Q: The target is a HEPN domain-containing protein from Thermoproteaceae: MAHRWYSRAGRFRALASEFLRRGFYPEACFFAQQSAEFYLKGKLIEVTGARLYTHSILQLLTVLYQTLGRELSEELVRCAKYLTEQYIGSRYPDARMLEYDKDDAEQCIKCMEMIFTNVF

The starting binder is an antibody Fv: VH: EVQLVESGGGLVQPGGSLKLSCAASGFTDDNHADNWVRQAPGKGLEWVARIFDKENDYDTYYADSVKDRFTISRDDSKNTAYLQMNNLKTEDTAVYYCARLELENGIVVLYWGQGTLVTVSS VL: QTVVTQEPSLTVSPGGTVTLTCGSSTGAVGGKRAINWVQQKPGQAPRGLIGSTSGRLSGTPARFSGSLLGGKAALTLSGVQPEDEAEYYCLLITAGSMVFGGGTKLTVL

In silico complex, binder last:
Amino acid sequence: MAHRWYSRAGRFRALASEFLRRGFYPEACFFAQQSAEFYLKGKLIEVTGARLYTHSILQLLTVLYQTLGRELSEELVRCAKYLTEQYIGSRYPDARMLEYDKDDAEQCIKCMEMIFTNVF
Amino acid sequence: EVQLVESGGGLVQPGGSLKLSCAASGFTDDNHADNWVRQAPGKGLEWVARIFDKENDYDTYYADSVKDRFTISRDDSKNTAYLQMNNLKTEDTAVYYCARLELENGIVVLYWGQGTLVTVSS
Amino acid sequence: QTVVTQEPSLTVSPGGTVTLTCGSSTGAVGGKRAINWVQQKPGQAPRGLIGSTSGRLSGTPARFSGSLLGGKAALTLSGVQPEDEAEYYCLLITAGSMVFGGGTKLTVL
Repeated sequence: MAHRWYSRAGRFRALASEFLRRGFYPEACFFAQQSAEFYLKGKLIEVTGARLYTHSILQLLTVLYQTLGRELSEELVRCAKYLTEQYIGSRYPDARMLEYDKDDAEQCIKCMEMIFTNVF
Repeated sequence: EVQLVESGGGLVQPGGSLKLSCAASGFTDDNHADNWVRQAPGKGLEWVARIFDKENDYDTYYADSVKDRFTISRDDSKNTAYLQMNNLKTEDTAVYYCARLELENGIVVLYWGQGTLVTVSS
Repeated sequence: QTVVTQEPSLTVSPGGTVTLTCGSSTGAVGGKRAINWVQQKPGQAPRGLIGSTSGRLSGTPARFSGSLLGGKAALTLSGVQPEDEAEYYCLLITAGSMVFGGGTKLTVL
């Protein structure tokens, strides 16, 4: 069951990294957010047997850690908040006042990798 | 008010078949997993089967004790889950509960029906 | 396969405090598995009490609390009432199954 979620998360992870390397910065952030979303949804299903309908990385992470009785680090929370913003901001050209640049995309990838590395 | 109502229990001979239904009402979405849990007379609770929602391709899981004999299914248009039980054995005698598993406000919630009795006896 | 272990029975006086525990044969229960607690009174259907380790479900009295203790799940009843006499099941939930403990029969004397 959760394997399909992890498989899609892995594909999105690879795409996000490729988009960063090719200079497609909004796309890198969108796929980083999607990768984290699918990964955390897979974890939540694996642990609870249930699904949460949301695109918020922060909400998914908070519910997962509360369910397991684990504490969230400040850094992980900051990354989850940042990635949560990318669902809207990277999809709609007018959703953000400033265009995405390389530093934005690198932060998106860093936060995505933080999720994969620290969320068991 | 949410409610789960089981039906279809009864007396059946060993080797026979029964199909149980679980009708749900009052729930606002279909992003849940439906389960069957049974309780033999004087015994504890035993999980039987689970079916996931449409987004998870209605994937199904079974306890080893019923695998290949029981089939769980659901019909979202009727808000109903089913348990087809074939090749029934005396050890399948139990009250069968449907149980719906959801996340509400970040908490895992398991809703229960009142149960339907299945007796497998010669 | 996973076996979930609970005390078979416990006795507590009205107003007293009791802690029920829930262990797993495959290791510590916290940190990797969702823990739920279910109450069943004689002749009745089961009722959810605690979800997600410590979350009280709607209608669960405040005297019930869920926690993790030393690699086990714990259900603590403080200020026990006569109506709390019931069987209590802990439940480990995964994507592929549910595993119920054997149940603890709580007697209030």

Where do they meet?

A: The heavy chain covers the target's M1, R4, W5 and G49–L52 loop, while the light chain reaches T67–R70. Both meet the helical stretch L44–T48. Binder residues carry H: or L:, target residues have no prefix, and numbering is sequential along each chain. All structures and binding outcomes here are computed, not measured.

Q: What does H:D57E + L:A95G do?

A: H:D57 forms a salt bridge with R4, while L:A95 touches I45 and hydrogen-bonds to E46's backbone. Predicted binding is about unchanged, so the start remains the reference, the best design so far. The glutamate touches R4 without the bridge, the glycine bonds to I45's backbone instead, and L:T53 loses its bond to T67. The site seems to tolerate these shifts.

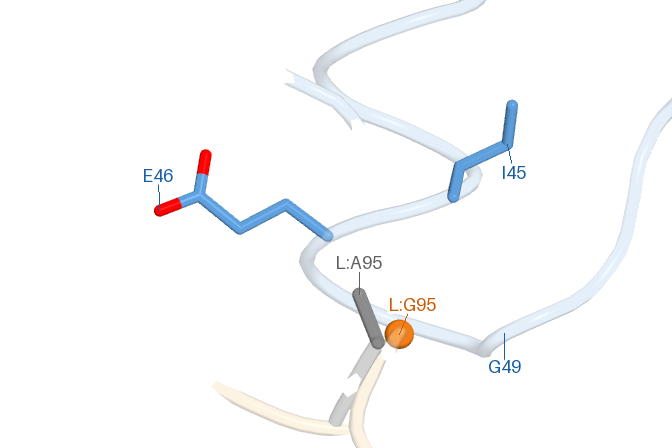
L:A95G beside I45, E46 and G49, with the old side chain gray, the new orange and target residues blue. Throughout, dashed lines are the polar contacts of just the one model drawn; the text counts only contacts that most of the models share.

Q: And H:F52L + H:N56M?

A: H:F52 rests against M1, I45 and G49; H:N56 touches M1 and hydrogen-bonds with R4 and W5. This variant is expected to be a much weaker binder. It has no reliable modelled placement, so contacts cannot tell which edit matters.

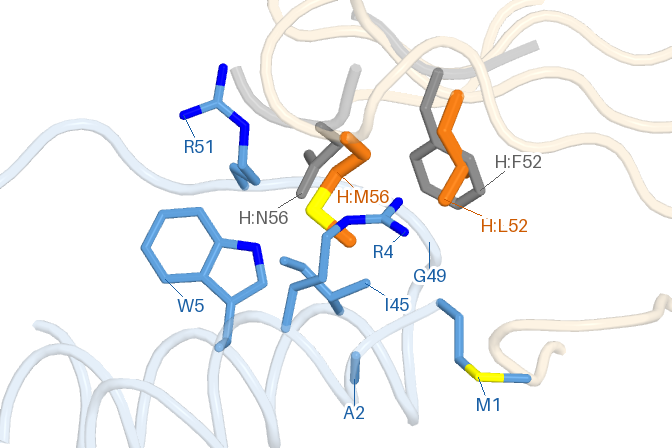
H:F52L + H:N56M near M1, R4, W5, I45 and G49.

Q: What about L:G31V + L:A95H?

A: The backbone of L:G31 hydrogen-bonds with L68 and R70, and L:A95 meets I45 and E46. A far weaker binder is expected, with no dependable docking. Added bulk may obstruct either close backbone approach.

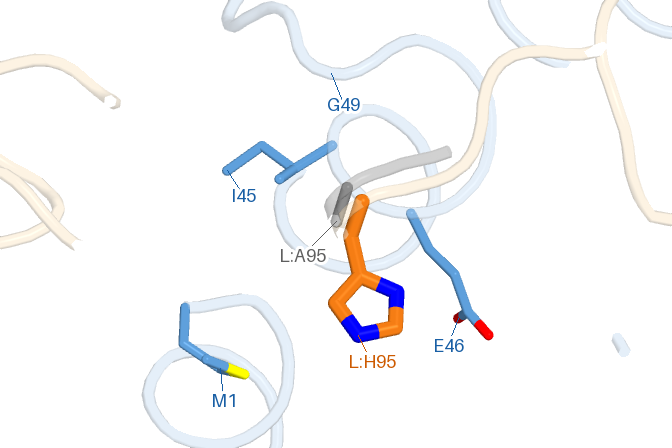
L:A95H near M1, I45, E46 and G49.

Q: How does H:L103A + L:T53N fare?

A: H:L103 nestles among L44, A50 and L52, and L:T53 bonds to T67's backbone. The pair is expected to make a much weaker binder. The complex is uncertain; alanine may leave that hydrophobic patch underfilled, though the edits are not separated.

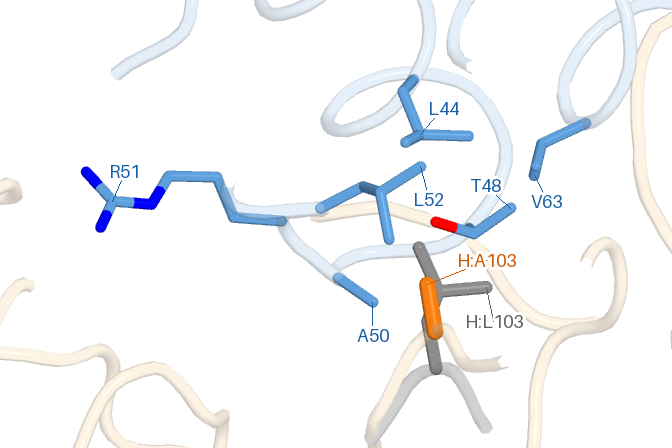
H:L103A facing L44, A50, L52 and V63.

Q: And L:G31A + L:A34L?

A: L:G31 bonds with L68 and R70, while L:A34 lies against V47 and T48 and bonds to V47's backbone. Expected binding is far weaker, and no convincing arrangement emerges. Either larger side chain might push the light-chain loop off the target.

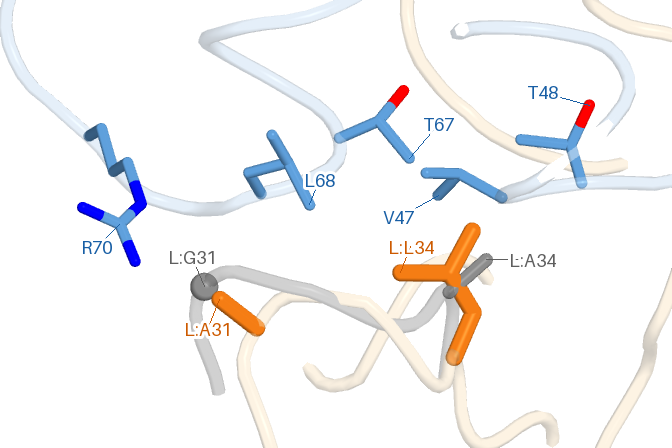
L:G31A + L:A34L beside V47, T48, L68 and R70.

Q: What happens with H:A33V + H:G106P?

A: H:A33 only grazes G49, as H:G106 does V63 and T67. The variant is expected to be a weaker binder. Valine still grazes G49, proline brushes T62, V63 and Q66, and L:S52 and L:S54 gain hydrogen bonds to Q66. These contacts do not explain the decline.

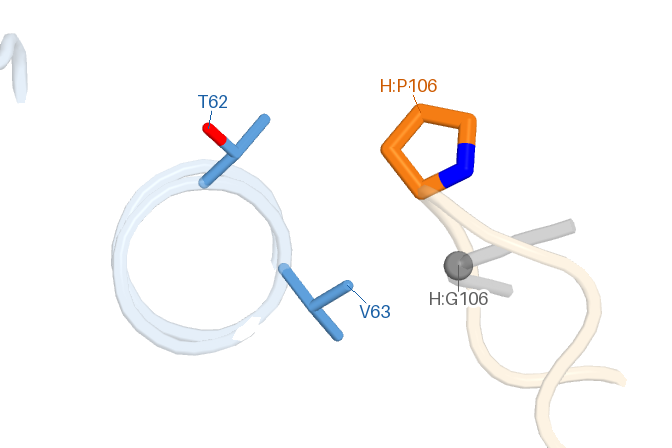
H:G106P near T62 and V63.

Q: What of H:D53H + L:G31R?

A: H:D53 makes a salt bridge with R51, and L:G31 bonds with L68 and R70. The prediction is a much weaker binder whose position is unresolved. Losing the negative charge, crowding the glycine's site, or both could be responsible.

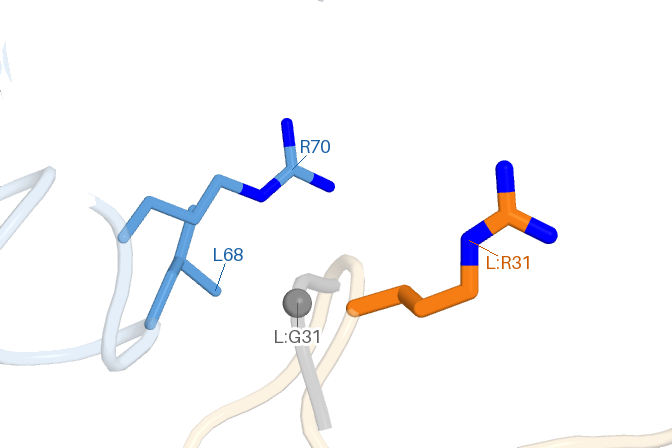
L:G31R beside L68 and R70.

Q: And L:R33Y by itself?

A: L:R33 makes only glancing contact with V47 and L68. This is expected to be a comparable binder, so the reference stands. Tyrosine skims those residues and T67, while H:Y61 slips off M1 and L:A95 off I45. This peripheral side chain probably contributes little.

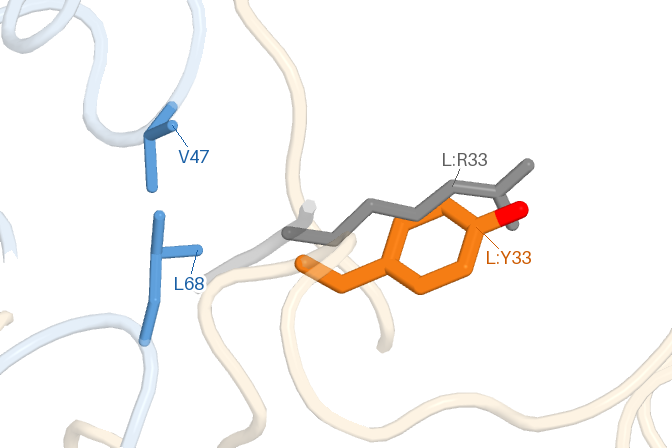
L:R33Y near V47 and L68.

Q: How about L:A34F + L:T94S?

A: L:A34 sits against V47 and T48; L:T94 lightly touches I45, E46 and G49. A much weaker binder is expected. There is no trustworthy complex to inspect, but an aromatic ring may not fit where alanine does.

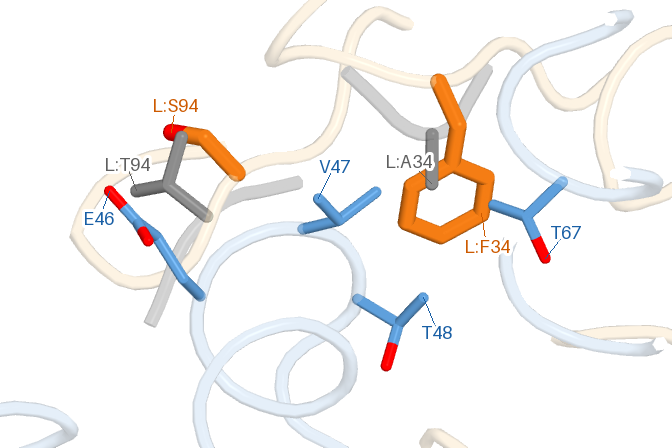
L:A34F + L:T94S around E46, V47, T48 and T67.

Q: And H:E102L + L:A34V?

A: H:E102 just reaches A50, and L:A34 pairs with V47's backbone. Again the variant is expected to be a far weaker binder, without a settled placement. Every enlargement of L:A34 fares badly, suggesting tight space, although each comes with another edit.

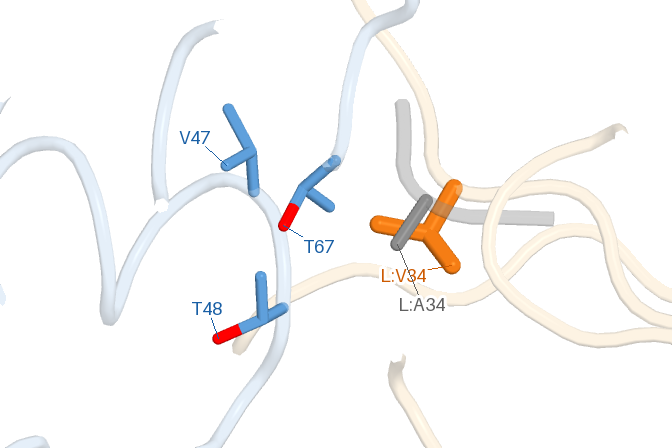
L:A34V beside V47, T48 and T67.

Q: What does H:F52W + H:D59I give?

A: H:F52 contacts M1, I45 and G49; H:D59 touches M1 and forms a salt bridge with R4. Modelled binding is much weaker and the geometry unclear. Tryptophan may be too large, or R4 may need its charged partner.

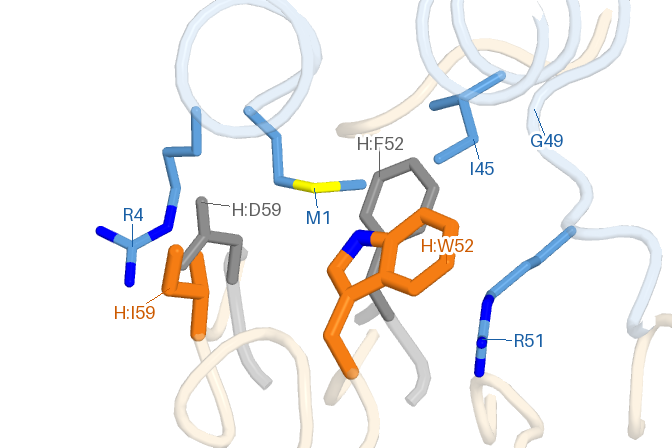
H:F52W + H:D59I near M1, R4, I45 and G49.

Q: And H:D57E + H:L103I?

A: H:D57 pairs with R4, and H:L103 contacts L44, A50 and L52. This variant is expected to be a stronger binder and becomes the reference. Glutamate touches R4 without a salt bridge, isoleucine keeps leucine's contacts and adds V63, and L:S54 gains a hydrogen bond to Q66. Different branching may suit the hydrophobic patch, but neither edit appears alone.

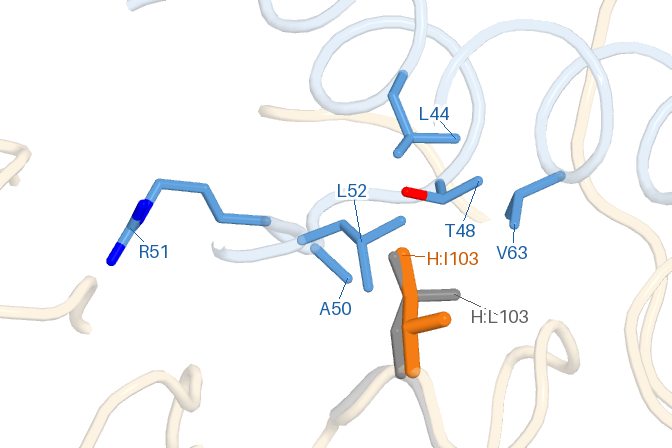
H:L103I facing L44, A50, L52 and V63.

Q: What about L:T53I + L:A95G on that reference?

A: L:T53 bonds to T67's backbone; L:A95 touches I45 and bonds to E46's backbone. A stronger binder is expected, and both edits carry forward. Isoleucine trades the hydrogen bond for contact with L68, glycine keeps only the E46 bond, and H:L101 leaves G49. Nonpolar burial, backbone flexibility or both may help.

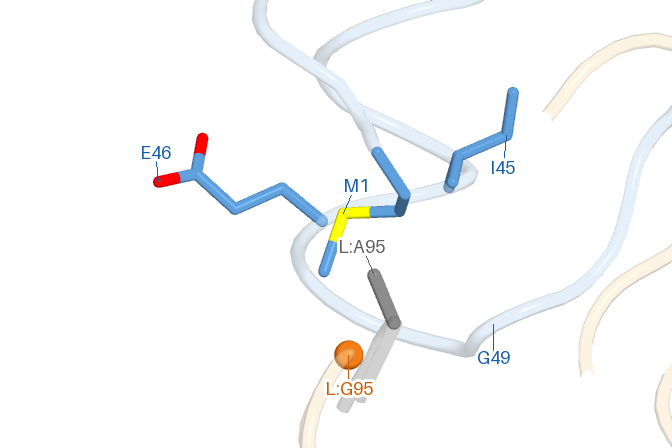
L:A95G near M1, I45, E46 and G49.

Q: And H:F52L alone?

A: In the current reference, H:F52 touches M1 and G49. The edit is expected to give a stronger binder, making this the new reference. Leucine retains only G49. H:N31 gains hydrogen bonds to R51's backbone and H:R50 bonds to T48's, while H:N56 and H:D59 leave M1 and H:L101 leaves A50. The smaller side chain may let the heavy chain settle differently. This casts suspicion on H:N56M in the earlier pairing, though the background differs.

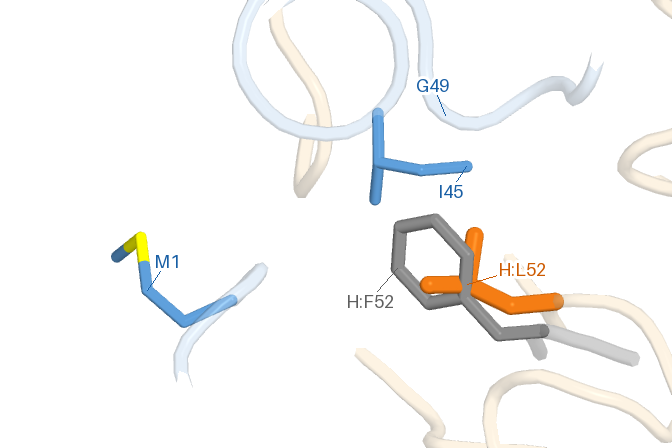
H:F52L beside M1, I45 and G49.

Q: How does L:G95N compare?

A: L:G95 hydrogen-bonds to E46, backbone to backbone. The variant is expected to be a weaker binder, so glycine stays. Asparagine keeps the bond and adds contact with I45 and E46, so lost contacts are no explanation; the spot may simply favor small residues.

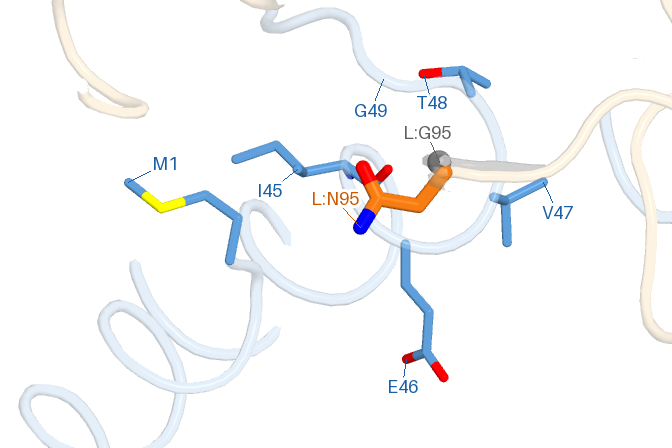
L:G95N near I45, E46, V47 and G49.

Q: Which design comes out best overall?

A: The one carrying H:F52L + H:D57E + H:L103I + L:T53I + L:A95G. It is expected to be a much stronger binder than the start, and its interface is confidently modelled: VH: EVQLVESGGGLVQPGGSLKLSCAASGFTDDNHADNWVRQAPGKGLEWVARILDKENEYDTYYADSVKDRFTISRDDSKNTAYLQMNNLKTEDTAVYYCARLEIENGIVVLYWGQGTLVTVSS VL: QTVVTQEPSLTVSPGGTVTLTCGSSTGAVGGKRAINWVQQKPGQAPRGLIGSISGRLSGTPARFSGSLLGGKAALTLSGVQPEDEAEYYCLLITGGSMVFGGGTKLTVL

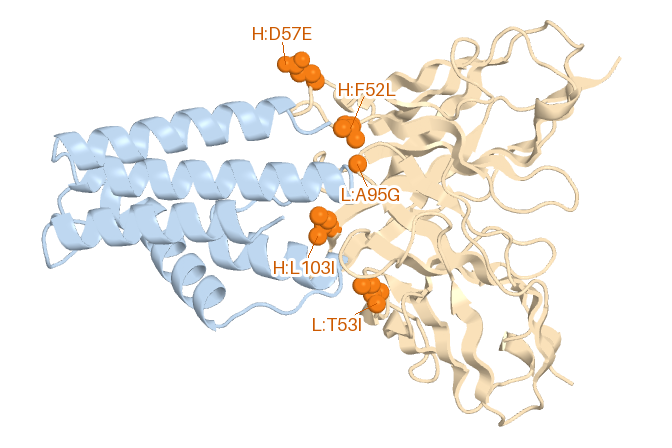
The final complex, with the target pale blue, the binder pale orange and side chains that differ from the start as orange spheres.

Q: What does this target want from a binder?

A: The predictions favor acidic side chains facing its arginines: H:D53 and H:E55 at R51, and H:E57 and H:D59 at R4, all forming salt bridges in the final model. Nearby, polar H:N56 bonds with R4 and W5, while H:N31 and H:R50 hold the target's backbone.

They also favor medium-sized aliphatic residues: H:I103 against L44, A50 and L52, H:L52 over G49, L:I53 on L68, and H:L101, H:V108 and L:I93 around T48.

Where the light chain approaches backbone to backbone, small residues appear best, namely L:G31, L:G95 and, judging from the starting complex, L:A34. The predictions discourage enlarging these, shrinking H:103 to alanine, placing tryptophan at H:52 or methionine at H:56, and removing the acids at H:53 or H:59. Most of those warnings rest on paired edits, so blame for any single position remains an inference.